# Reading mutations in a minibinder against an archease domain-containing protein

The target is a bacterial archease domain-containing protein.

Target sequence: MTARPGAGHRSVAHTADLRIEAWAPTRQRCIAEAVHGMVDSFADAQLPSPDTTVECAVAGERDEDLLVGVLDEVIYRMETRGELPVATEVSPTAKGVRVRFRMVDSAAVVSTGSVPKAVSLHELRIAPHADGWSCSVTIDV

Starting binder sequence: QIEIFIRRLLFLLRQFLYRVERVLRNSREREGGEESDEEAREEIEEFLHLFIIQVARAIEKFLNQ

Here is the predicted structure of the unmutated complex.
């Protein structure tokens, strides 16, 4: 089976980079799974940190642009605000997607890996198939 | 508010430069000469377009504050 029903993610070892593969029944959930795959690679997120909810819009012409834009926002907010998402909802809009993040303070999270620096576009893929959506993205760490 | 805007721009520039550097490294590692250079140029042109869109949106958000 080339697709996995439901939702999920995993990290795949790659030379000096981190590779995220994610899958879900819809594009929006696939993007959300990629977010959490990236966060899980370096952080042991534990509840019950107080929640903060953040909404933002990500615009893009292609599905790949949307995936990169959402992941970029996570990196940006971590660097500038010390926030990490523990839950992510993605909804379609006319210009792209709207994202709701439920955030925790990164200071309350135990680090388990290297912090992402950038989303690489090398071998970037997000696509539908018969049983859902999958994506692959490389993160420079 | 200008400090937040500048921080967003610097982030966008850094992401763009990382992406360009990776494409150029991958192009040098391929056997392909002129064909590989053309593919790299096309990829960089796409990244530049995305970068311009992202900068324009950051400007729009800043001006609507």
């Amino acid at each position: 089976m080339t697709a996995r029903p439901g939702a999920g993610h995993r990290s795949v070892a790659h030379t000096a980079d981190l590779r995220i593969e994610a899958w879900a029944p819809t594009r929006q959930r696939c993007i959300a799974e990629a977010v959490h795959g990236m966060v899980d690679s370096f952080a042991d997120a534990q509840l019950p940190s107080p929640d903060t909810t953040v909404e933002c819009a990500v615009a893009g012409e292609r599905d790949e642009d949307l995936l990169v834009g959402v992941l970029d926002e996570v990196i940006y907010r971590m660097e500038t605000r010390g926030e990490l998402p523990v839950a992510t909802e993605v909804s379609p809009t006319a210009k792209g997607v709207r994202v709701r993040f439920r955030m925790v303070d990164s200071a309350a999270v135990v680090s388990t890996g290297s912090v992402p620096k950038a989303v690489s576009l090398h071998e970037l893929r997000i696509a539908p198939h018969a049983d859902g959506w999958s994506c692959s993205v490389t993160i420079d760490v | 508010q200008i400090e937040i805007f500048i921080r967003r721009l610097l982030f966008l520039l850094r992401q763009f430069l990382y992406r360009v550097e990776r494409v150029l490294r991958n192009s040098r590692e391929r056997e392909g000469g002129e064909e590989s250079d053309e593919e790299a140029r096309e990829e960089i042109e796409e990244f530049l377009h995305l970068f311009i869109i992202q900068v324009a949106r950051a400007i729009e958000k800043f001006l609507n504050q």

Nothing here is measured: all structures and outcomes are computed predictions.

## 1. I4E

What's the binding verdict on I4E? Favorable: predicted binding is far stronger. The starting design has no reliable placement on the target, whereas the mutant docks with E4, in its first helix, hydrogen-bonding to target Y76 and forming a salt bridge with target R81. A carboxylate probably suits these polar partners as isoleucine cannot. This variant becomes the incumbent, the best design so far and the base for further mutations.

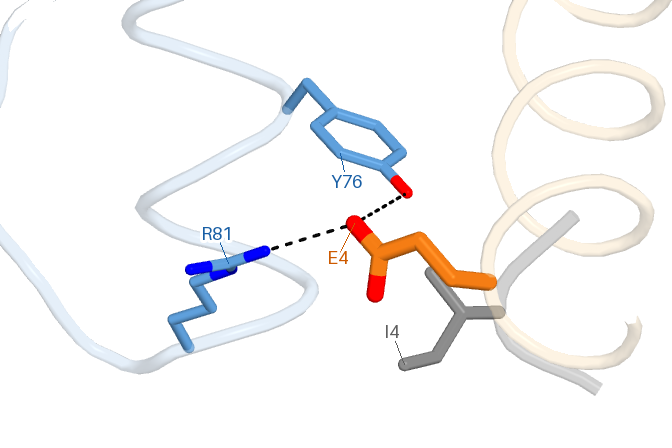
I4E beside target Y76 and R81, with the old side chain gray, the new one orange and target residues blue. Only one of the repeated predictions is pictured each time, with dashes for its possible hydrogen bonds; some don't hold up in repeat predictions, and the text doesn't count them.

## 2. F47Y and K61Q

Are F47Y and K61Q together expected to enhance or reduce affinity? They are expected to enhance it, and both join the incumbent. In the binder's second helix, Y47 keeps phenylalanine's packing against target L121 and adds a hydrogen bond to the backbone of target H122. Position 61 has no lasting target contact before or after. Neither mutation can be credited alone.

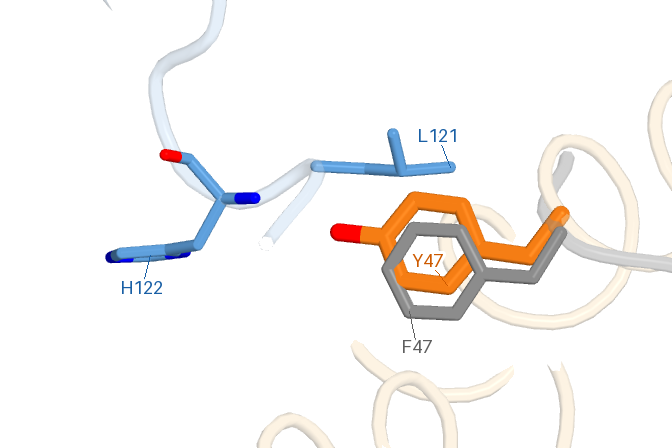
F47Y with target L121 and H122.

## 3. R14T

Assume R14T is introduced. Is binding predicted to drop? Yes, it is, so the incumbent stays. R14, in the first helix, forms a salt bridge with target E79, while threonine finds no steady partner, probably because it is short and uncharged.

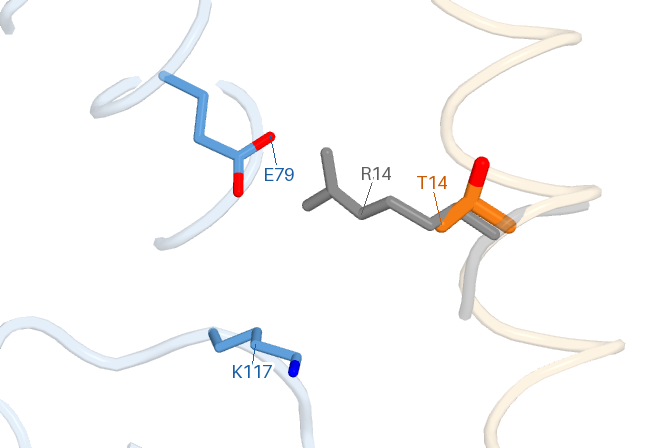
R14T with target E79 and K117.

## 4. F11S

What's the verdict on F11S? Unfavorable: predicted binding is far weaker. F11, in the first helix, rests against target D72, I75, Y76 and E79. With serine, the binder can no longer be placed reliably, suggesting that a small polar group cannot replace the ring's broad surface. F11 stays.

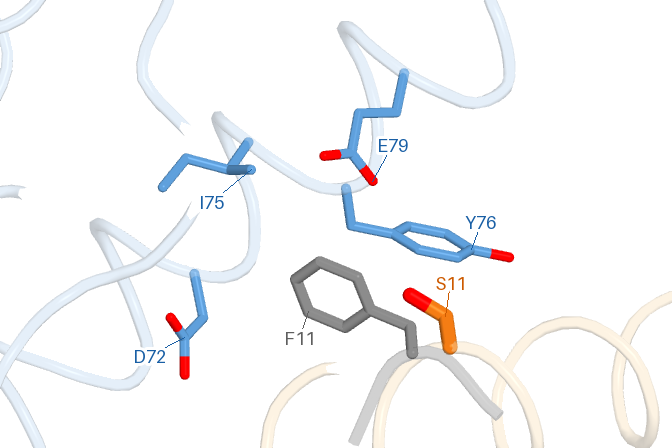
F11S with target D72, I75, Y76 and E79.

## 5. R7Y

Is R7Y expected to raise or lower affinity? It is expected to lower it, and is set aside. R7, in the first helix, lies against target T80, whereas tyrosine only grazes target Y76. A rigid ring may fit here less easily than a flexible chain.

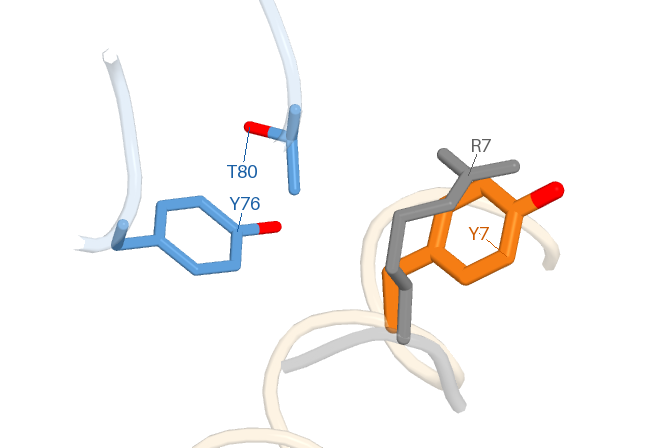
R7Y with target Y76 and T80.

## 6. L50R

Suppose L50R is made. Does predicted binding fall? No, it stays about level, and the incumbent keeps leucine. L50, in the second helix, touches target D65, V68 and L121. Arginine retains V68, gives up L121 and forms a salt bridge with D65. Elsewhere, binder E43 and R57 gain contacts with target H122 and A59 respectively, while binder Q54 loses its hydrogen bond to target D72. The gains and losses may cancel.

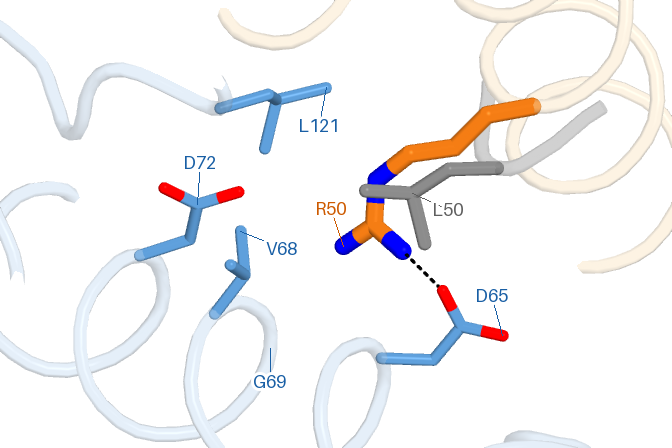
L50R with target D65, V68, G69, D72 and L121.

## 7. R8K

How does R8K fare? Indifferently: predicted binding shows no real change, so R8 remains. Either side chain at this first-helix position pairs with target E73 and leans on target Y76, suggesting that both long, positive residues serve.

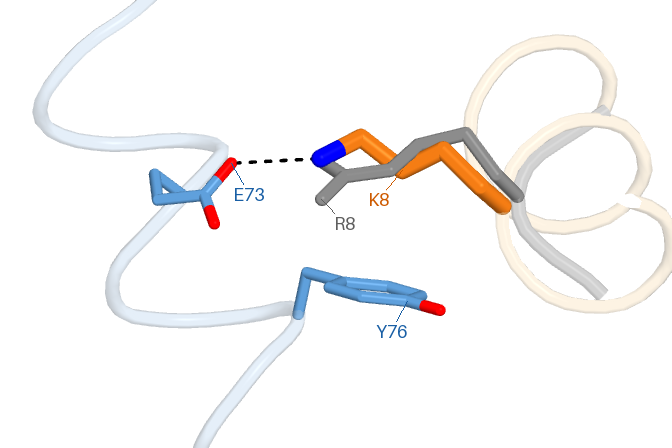
R8K with target E73 and Y76.

## 8. F11Y and E43H

Should F11Y with E43H enhance or reduce affinity? The pair is expected to reduce it greatly, and is dropped. Binder Y11 still meets target I75 and Y76, but trades packing on D72 and E79 for a hydrogen bond to the D72 backbone. Among other shifts, binder R19 loses target L121 and binder R22 loses target S120. Position 43, in the second helix, only brushes target H122 either way. The added hydroxyl may nudge the first helix out of place, though the two mutations are not separated.

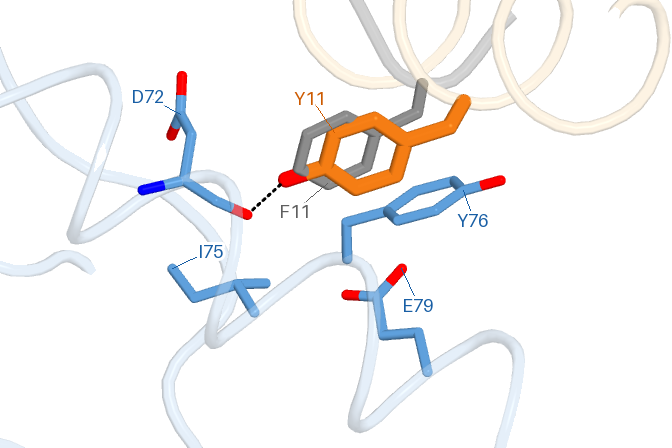
F11Y with target D72, I75, Y76 and E79.

## 9. F11I and Y47A

Assume F11I and Y47A are introduced together. Is binding predicted to drop? Yes, steeply, and the incumbent stands. The pair removes the ring lying on the target helix around Y76 and the ring touching target L121 and H122, and no dependable docking remains. This trial alone cannot apportion the loss.

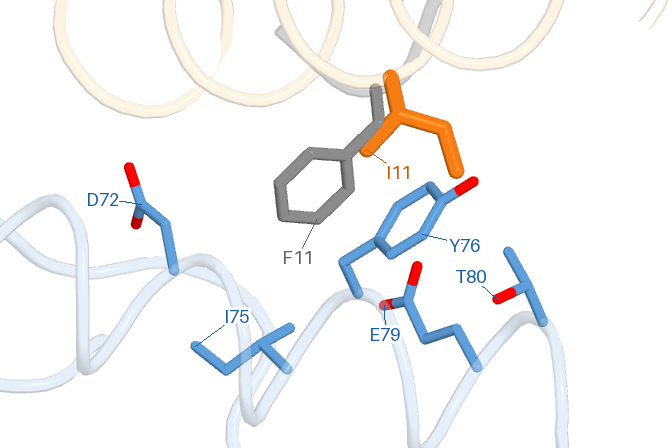
F11I with target D72, I75, Y76, E79 and T80.

## 10. R19W and R30L

What's the binding verdict on R19W with R30L? No real change is predicted, and neither is kept. R19, in the first helix, forms a salt bridge with target D72, touches L121 and hydrogen-bonds to the V119 backbone. Tryptophan keeps that backbone bond and instead spreads over target A118, V119, S120 and D140. Binder Y18 gains contact with target D140, while binder R22 loses its bonds to target D17 and S120. New packing may offset the lost polar interactions. Binder loop position 30 engages the target in neither form.

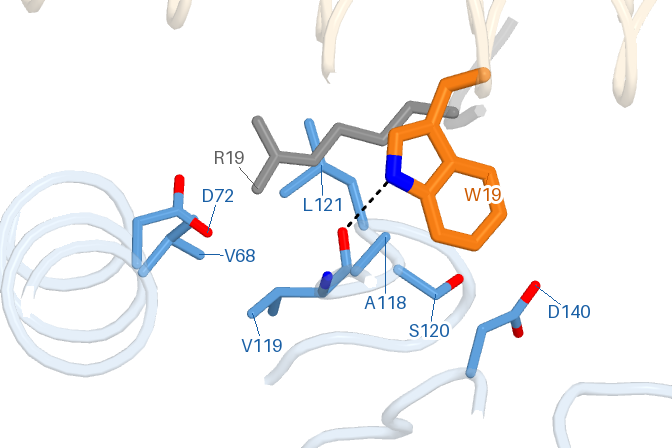
R19W with target residues including D72, A118, V119, S120, L121 and D140.

## 11. F11H

Is F11H expected to be affinity-enhancing or affinity-reducing? Strongly reducing is the prediction, so F11 stays. Histidine touches target I75 and Y76 and hydrogen-bonds to E79, but leaves D72. Despite gains elsewhere, binder R19 and R22 again lose target L121 and S120 respectively. This site appears to prefer a nonpolar ring to an extra hydrogen bond.

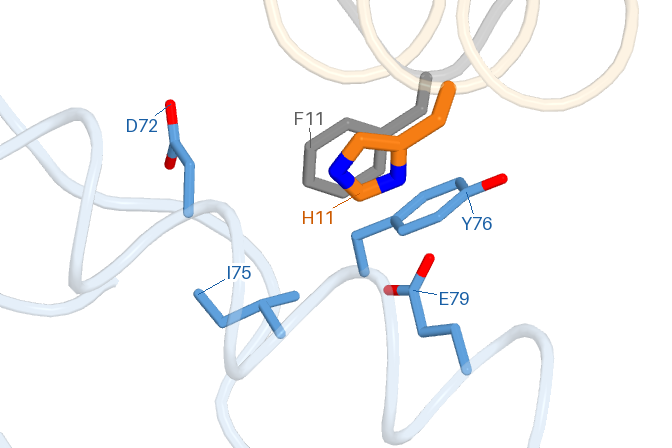
F11H with target D72, I75, Y76 and E79.

## 12. R8E and R22K

Suppose R8E and R22K are made. Does predicted binding fall? Yes, it does, and both are discarded. Binder E8 still contacts target Y76 but puts a negative charge beside target E73, formerly a salt-bridge partner. K22, further along the first helix, keeps arginine's bridges to target D17 and D140 but loses S120. Repulsion, the lost contact or both could be responsible.

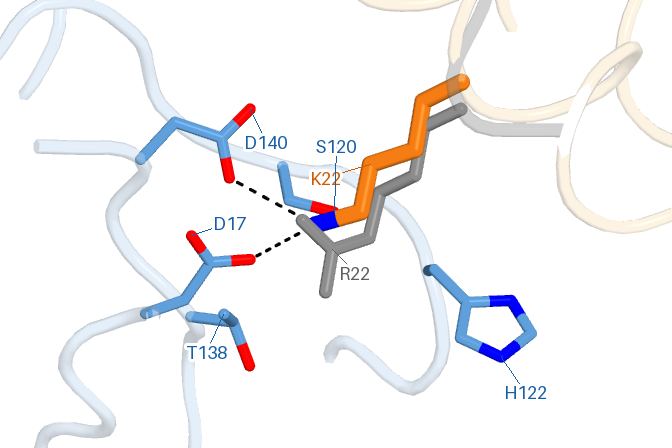
R22K with target D17, S120, H122, T138 and D140.

## 13. Y47A

What's the verdict on Y47A alone? Favorable: predicted binding is stronger, and A47 enters the incumbent. Alanine scarcely reaches target L121 and lacks tyrosine's hydrogen bond to the target H122 backbone, so the contacts do not explain the gain. The result does point to F11I as the likely problem in trial 9.

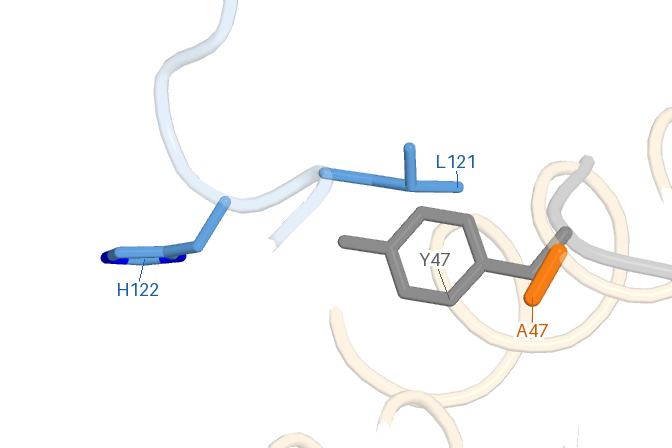
Y47A with target L121 and H122.

## 14. R7L

Is R7L expected to enhance or reduce affinity? It is expected to do neither, and R7 remains. Like tyrosine in trial 5, leucine leaves target T80 and skims Y76. Binder E4 and H49 also lose hydrogen bonds to target Y76 and E61 respectively. The T80 contact thus seems dispensable, and tyrosine's penalty may reflect its shape.

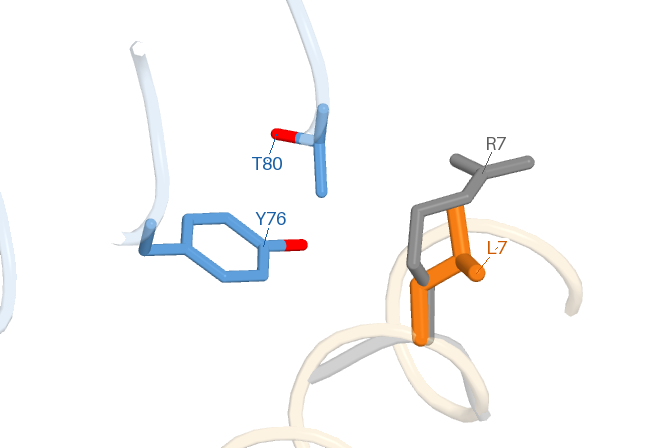
R7L with target Y76 and T80.

## 15. Q54D

Assume Q54D is introduced. Is binding predicted to drop? Yes, sharply, so Q54 stays. This second-helix glutamine hydrogen-bonds to target D72, whereas aspartate brings a like charge close to it. Repulsion probably unsettles the wider interface, where binder E4 and H49 lose hydrogen bonds and binder L50 loses target D65.

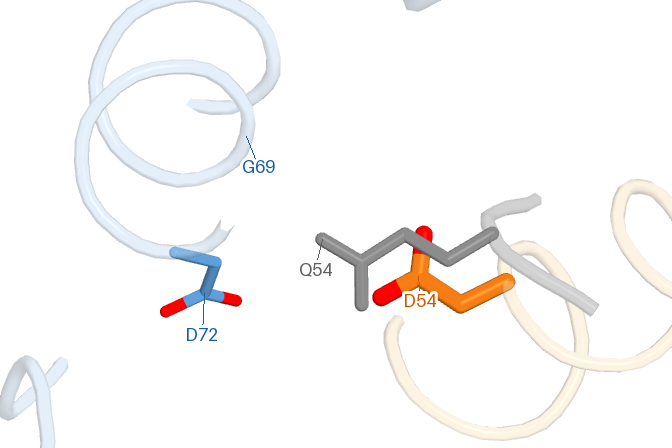
Q54D with target G69 and D72.

## 16. R19F and A47E

How do R19F and A47E fare together? Unfavorably: predicted binding is far weaker, and neither is kept. No convincing bound arrangement emerges. Phenylalanine cannot reproduce arginine's salt bridge to target D72, and glutamate adds charge where alanine sits near nonpolar target L121. The R19W variant copes without that bridge, so its loss alone is an unlikely explanation, but neither mutation is isolated.

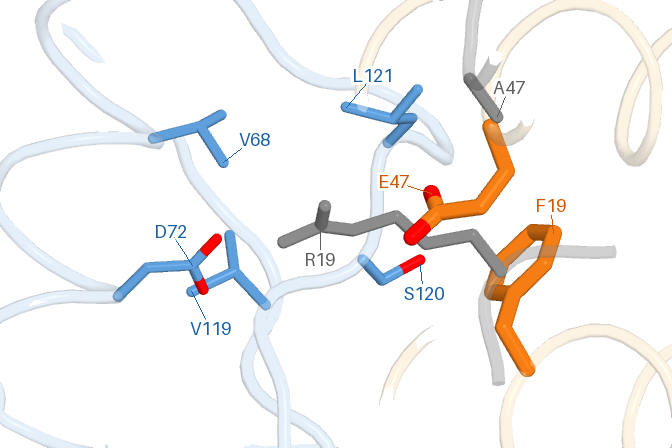
R19F and A47E with target V68, D72, V119, S120 and L121.

## What the predictions favor

The best design is the incumbent from trial 13. It differs from the start by I4E, F47A and K61Q, and is predicted to bind far better.

Final binder sequence: QIEEFIRRLLFLLRQFLYRVERVLRNSREREGGEESDEEAREEIEEALHLFIIQVARAIEQFLNQ

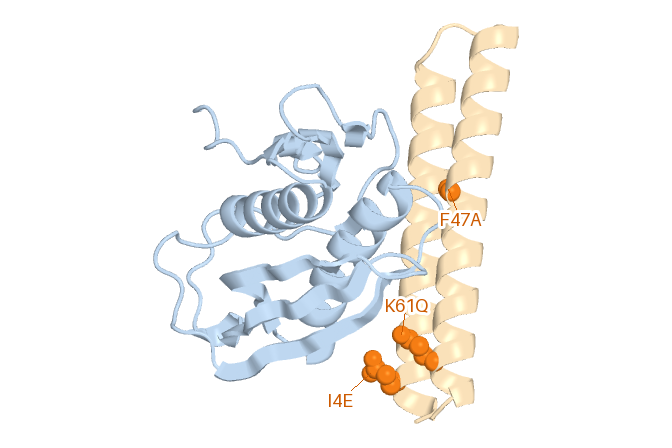
The final complex, with the target pale blue, the binder pale orange and side chains that differ from the start as orange spheres.

On the binder's first helix, the predictions favor phenylalanine at position 11, against target I75 and Y76, surrounded by complementary charges: glutamate at 4 for target R81, arginine or lysine at 8 for target E73, and arginine at 14 for target E79. Further along, binder Q15, Y18, R19 and R22 cover target K117 to L121, with the arginines also reaching target D72, D17 and D140.

On the second helix, they favor a neutral hydrogen-bonding side chain at 54, facing target D72, and alanine over tyrosine at 47. There is some latitude: variants with leucine at 7, tryptophan at 19 or arginine at 50 are predicted to hold level.

The predictions argue against shrinking F11 or making it polar, placing tyrosine at 7, or giving up the salt bridge at 14. They also disfavor designs that set an acidic side chain beside target D72 or E73.